The target is a CGGC domain-containing protein from Bacillota, possibly a single domain of it: MKIAIIACENTNGTCSTMGCFKAYNNRNKAFSIYEKDEDLEMMAFATCDACSKNSDENLLKTAKKLQESGVKRIHLAVCIIKKCTANRAHEIKQIFENHNIEVIEGTH

The starting binder is a nanobody (VHH) of 115 residues: QVQLVESGGALVQPGGSLRLSCAASGFTVSKYISRWYRQAPGKEREWVAGMLRGGSDTSYEDSVKGRFTISRDDARNTVYLQMNSLKPEDTAVYYCNVIITELYWGQGTQVTVSS

The site is mostly helical. It comprises target residues D56, E57 and L60, the nearby loop residue K53, and a stretch from N87 to H99. Charged and polar side chains dominate, with target L60 and I95 supplying hydrophobic surface. All three of the binder's complementarity-determining regions (CDRs) make contact, as does its framework. Numbering runs sequentially along each chain and follows no antibody scheme.

Nothing here is measured in a laboratory: every structure and every effect comes from computational prediction. Each mutant is built from, and compared with, the best design so far, called the parent.

R35N, in CDR1, gives a far lower predicted affinity. In the parent, binder R35 forms a salt bridge with target D56, although it also lies close to the like charge of target R88. Asparagine is shorter and neutral, so loss of the bridge is a likely cause. The mutant cannot be placed reliably on the target, and its own contacts are unknown.

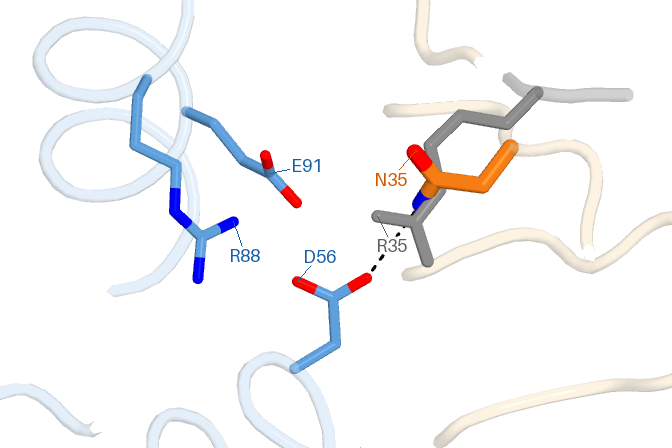
R35N is shown with the old side chain in gray, the new one in orange, and target D56, R88 and E91 in blue. The close-ups each come from a single predicted structure, whose polar contacts are dashed; the text goes by what most predictions agree on, which may be fewer bonds.

The CDR3 replacement I99L is predicted to destabilize the complex. Binder I99 rests against the target's hydrophobic pair, L60 and I95. Leucine has the same size and similar hydrophobicity, but branches one carbon farther from the backbone. No dependable arrangement emerges for the mutant, yet the result suggests that shape matters at this patch.

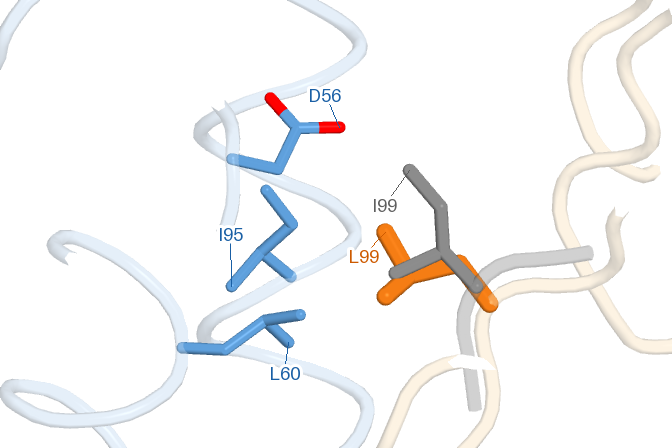
I99L is shown with target D56, L60 and I95.

With L52F, in CDR2, predicted affinity is lower. The parent's leucine lies against target H90, E91 and Q94, polar residues whose ring and methylene groups still offer surface for packing. A rigid phenyl ring may be too bulky for this space, though the mutant's position is too uncertain to reveal a clash.

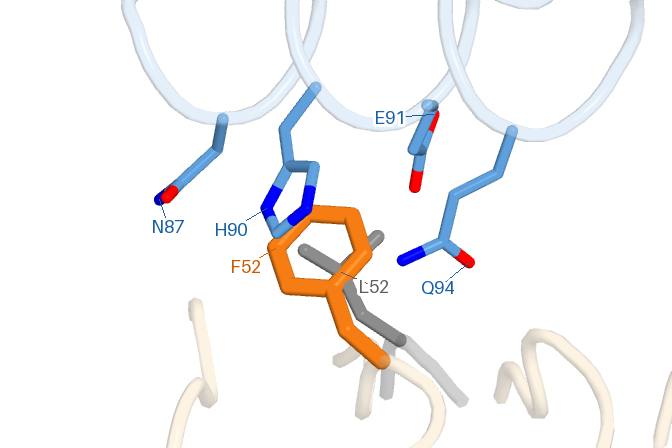
L52F appears beside target N87, H90, E91 and Q94.

L52A also lowers predicted affinity. The methyl group of alanine probably cannot span target H90, E91 and Q94 as leucine does, although the modelled complex is again unreliable. With both a larger and a smaller side chain disfavored, binder position 52 appears to need an intermediate volume.

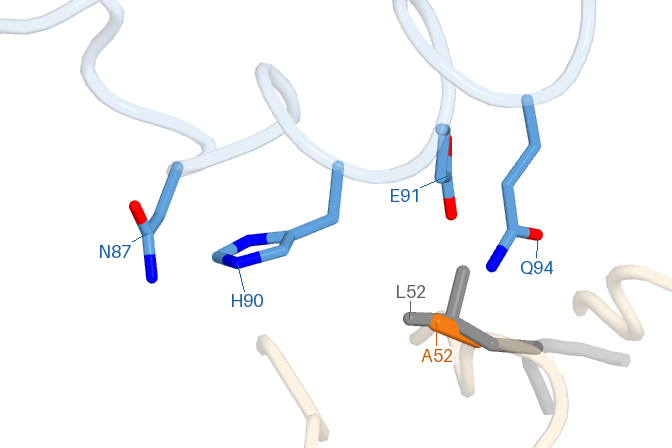
L52A appears beside target N87, H90, E91 and Q94.

In CDR1, I33E is predicted to destabilize the complex severely. Binder I33 sits against target E91 and Q94. The mutant has no trustworthy binding geometry, but a glutamate in the same place would exchange nonpolar surface for a carboxylate near that of target E91. Charge repulsion and the cost of shedding water could both contribute.

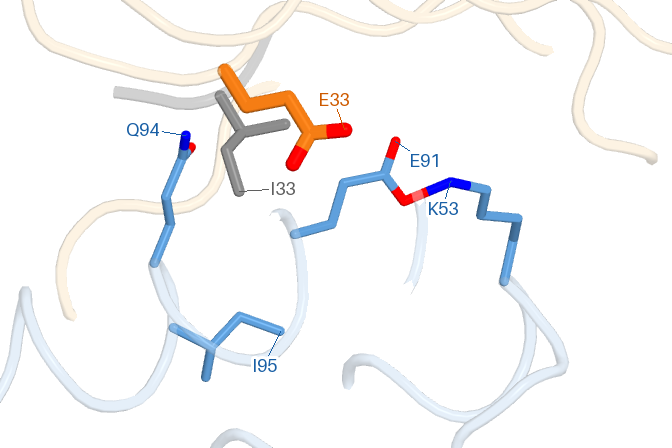
I33E is drawn with target K53, E91, Q94 and I95.

Predicted affinity falls with I33H as well. Histidine avoids the negative charge, which may be why the loss is smaller than with glutamate. Its flat, polar ring is nevertheless likely to be a poor substitute for isoleucine against target E91 and Q94. Where the ring would settle remains unresolved.

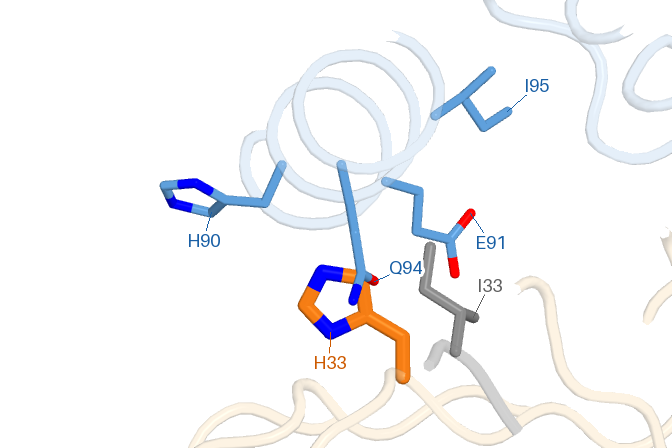
I33H is drawn with target H90, E91, Q94 and I95.

The CDR2 replacement R53G is predicted to stabilize the complex. Binder R53 forms a salt bridge with target E97, donates a hydrogen bond to target N98, and lies along target Q94, with which it also shares a backbone hydrogen bond. Glycine keeps only the backbone bond, so the contacts do not explain the gain. Perhaps glycine lets the loop adopt a more relaxed conformation, or perhaps holding a long arginine in place costs more than its interactions repay. The R53G mutant becomes the parent.

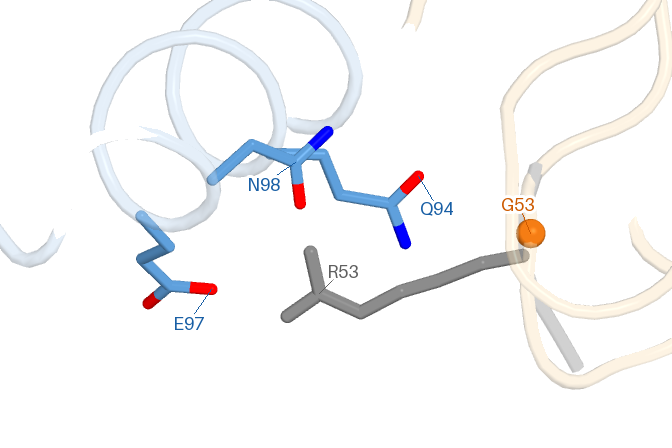
R53G is shown with target Q94, E97 and N98.

For R35Y, predicted affinity is far lower than for this new parent. Tyrosine is large and can form hydrogen bonds, but it cannot reproduce the salt bridge between binder R35 and target D56. Although the mutant's contacts cannot be established, its resemblance in outcome to R35N suggests that bulk and polarity do not substitute for positive charge.

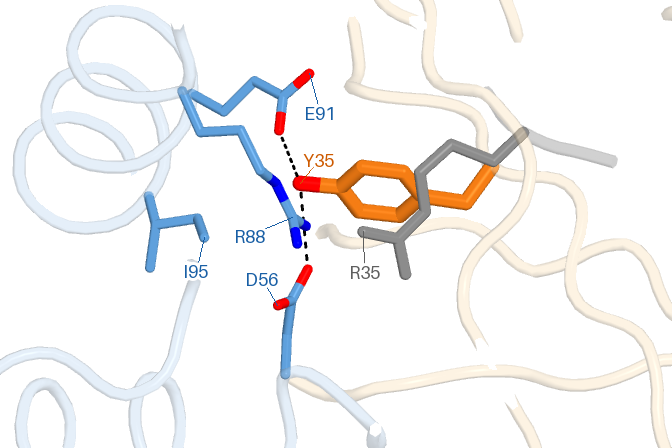
R35Y is shown with target D56, R88, E91 and I95.

Y32F, in CDR1, leaves predicted affinity essentially unchanged. In the current parent, binder Y32 only grazes target N98, whereas phenylalanine lies more fully against it. The tyrosine hydroxyl thus seems dispensable, but the closer contact brings no clear benefit. The parent keeps Y32.

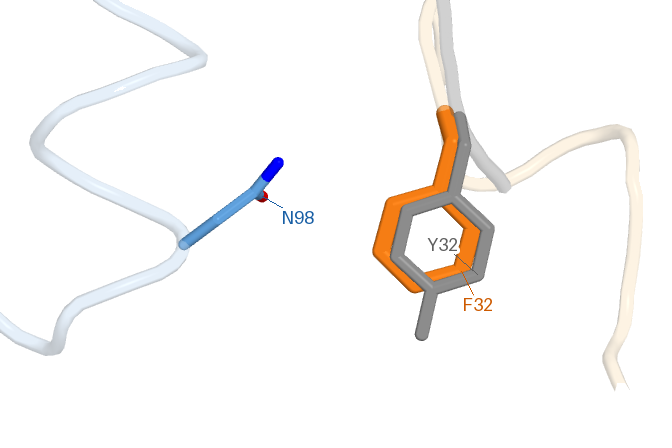
Y32F appears next to target N98.

Y32L brings a large drop in predicted affinity. The light contact between binder Y32 and target N98 hardly accounts for this, and the mutant yields no reliable structure for comparison. Since phenylalanine is tolerated, the aromatic ring may be what matters, possibly because it supports the shape of CDR1.

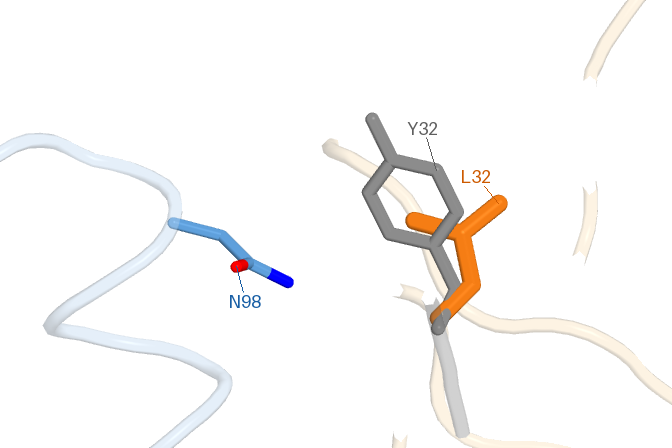
Y32L appears next to target N98.

With D57E, in the binder's CDR2, predicted affinity is higher. The aspartate scarcely reaches target H90. Glutamate carries the same charge on a chain one methylene longer, and it forms a hydrogen bond with H90 while fitting against both that residue and target N87. Binder S59 loses its packing against N87, but the added reach apparently outweighs this. D57E joins R53G in the parent.

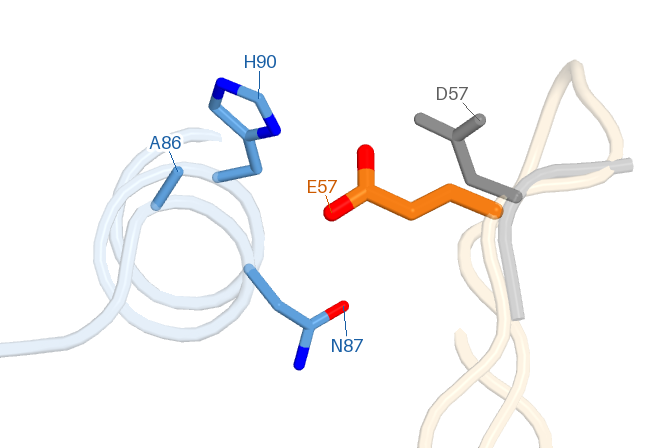
D57E is drawn with target A86, N87 and H90.

R35K raises predicted affinity. In this parent, binder R35 forms salt bridges with both target D56 and E91, and remains close to target R88. Lysine has the same two partners and the same like-charged neighbor, so the contacts alone give no reason for the difference. Its compact ammonium group may fit among these charges more easily than the broad guanidinium group of arginine. The parent is now R35K+R53G+D57E.

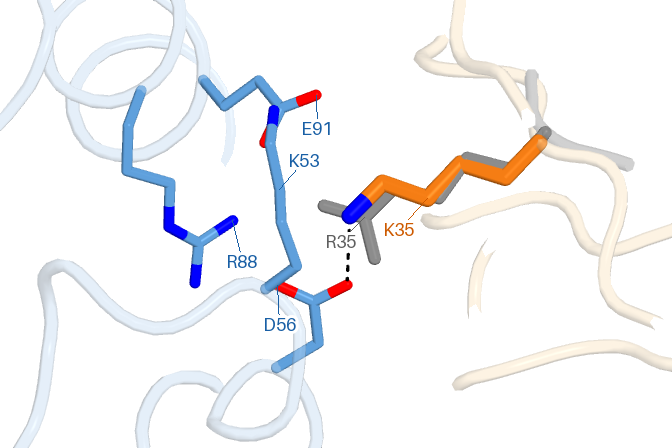
R35K is drawn with target K53, D56, R88 and E91.

L52G is predicted to destabilize the complex greatly. Where leucine covers target H90, E91 and Q94, glycine retains only a faint contact with Q94. Two neighboring hydrogen bonds also disappear, from binder E57 to target H90 and from binder S59 to target N87. In the binder framework, Y37 gains a hydrogen bond to target D56 and E44 a salt bridge with target K53, but these do not compensate. Taken with the alanine and phenylalanine mutants, this suggests that a well-fitted leucine helps seat the rest of CDR2.

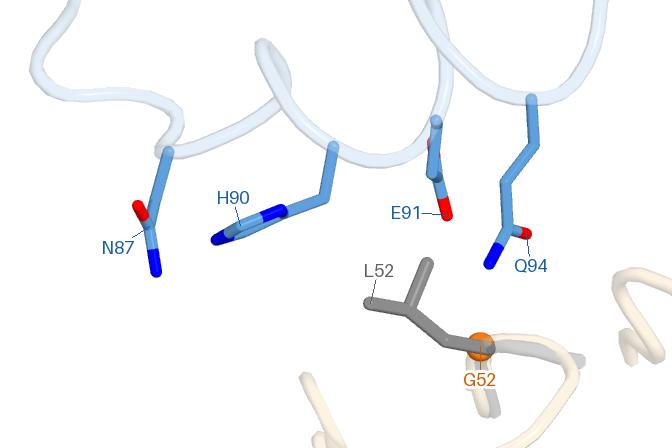
L52G is shown with target N87, H90, E91 and Q94.

The reversion G53R makes predicted affinity far lower. Arginine keeps the backbone bond to target Q94 and recovers its packing there, its salt bridge with target E97 and its hydrogen bond to target N98. Elsewhere, binder L103 gains contact with target D56, while binder I100 loses a backbone hydrogen bond to N98. Arginine may therefore interfere with the way CDR3 meets the helix. In both directions of the exchange, the predictions favor glycine despite its fewer contacts.

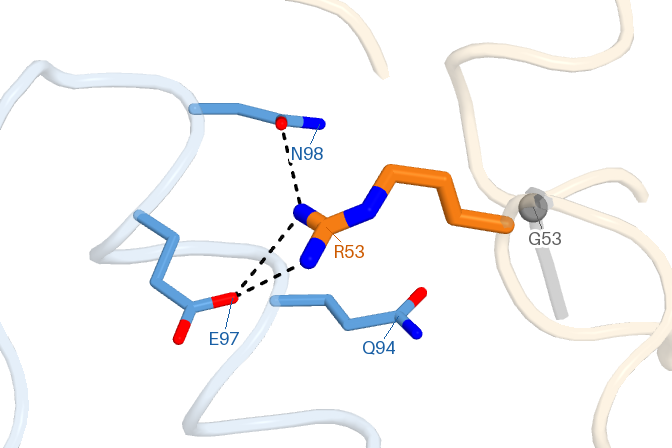
G53R is shown with target Q94, E97 and N98.

In CDR3, L103N reduces predicted affinity. Leucine presses against target E57 and L60, whereas asparagine merely brushes these and target S55 and D56. Other packing is lost too, between binder I99 and target D56 and I95, and between binder E57 and target H90. Binder Y37 gains contact with target N54, including a hydrogen bond to its backbone, without making up the deficit. A hydrophobic side chain at position 103 probably helps hold CDR3 against the target.

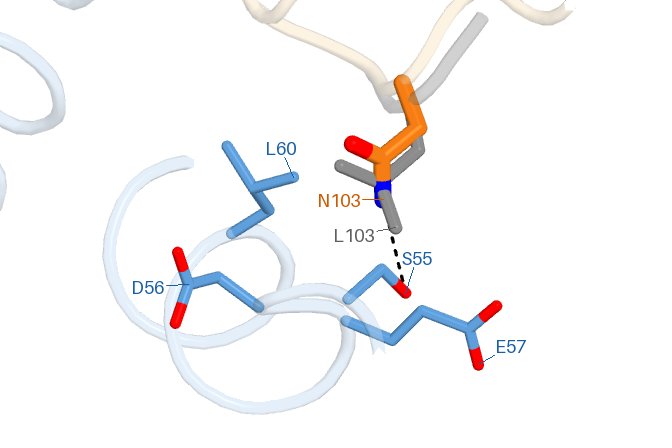
L103N appears beside target S55, D56, E57 and L60.

Predicted affinity is far lower with I99K. The parent's isoleucine contacts target D56, L60 and I95. Lysine keeps the first two and loses I95, and it forms no salt bridge with D56 despite their proximity. Binder I33 picks up contact with target I95, but binder W47 parts from target K53 and binder I100 loses its backbone bond to target N98. A charge is probably costly beside this hydrophobic patch, where even leucine is a poorer match than isoleucine.

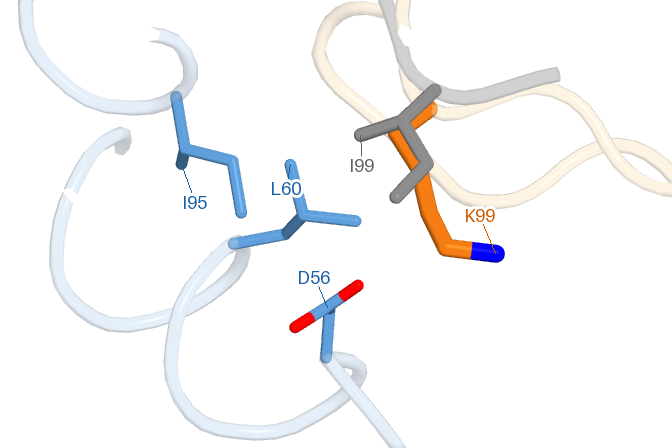
I99K appears beside target D56, L60 and I95.

K35N is predicted to destabilize the complex sharply. It removes the charge through which binder K35 pairs with target D56 and E91, and no well-defined complex results. Asparagine thus fares badly in place of either arginine or lysine, which strengthens the inference that this position needs a cation.

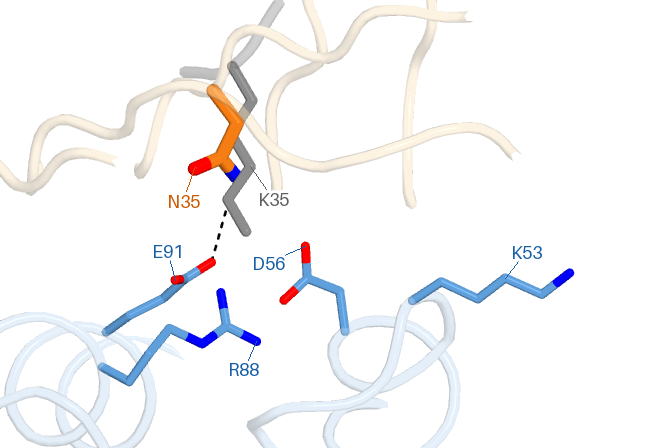
K35N is drawn with target K53, D56, R88 and E91.

The best design overall is R35K+R53G+D57E. Its predicted affinity is far higher than that of the starting nanobody, and its interface is modelled with confidence.

Its sequence is: QVQLVESGGALVQPGGSLRLSCAASGFTVSKYISKWYRQAPGKEREWVAGMLGGGSETSYEDSVKGRFTISRDDARNTVYLQMNSLKPEDTAVYYCNVIITELYWGQGTQVTVSS

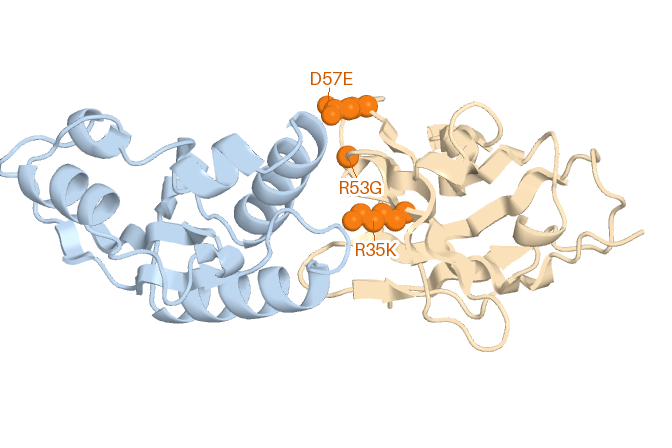
The whole final complex is shown with the target in pale blue, the binder in pale orange, and the replacements R35K+R53G+D57E as orange spheres.

Against this target, the predictions favor a positive charge at binder position 35, preferably lysine, paired with target D56 and E91. They also favor closely fitted aliphatic side chains on the binder: I33 against target E91 and Q94, L52 against target H90, E91 and Q94, I99 against target L60 and I95, and L103 against target E57 and L60. Binder position 32 does best with an aromatic ring near target N98. In CDR2, glycine is preferred at position 53, where the backbone suffices to bond with target Q94, and glutamate at position 57, where it reaches far enough to form hydrogen bonds with target N87 and H90.

The predictions disfavor neutral residues at binder position 35, polar or charged replacements at 33, 99 and 103, and leucine at 32. Hydrophobicity alone is not enough, since a change of size at 52 or of branching at 99 also lowers predicted affinity. Arginine at 53 is best avoided even though it adds a salt bridge and a hydrogen bond, because the fit of the whole interface appears to count for more than the contacts of any one side chain.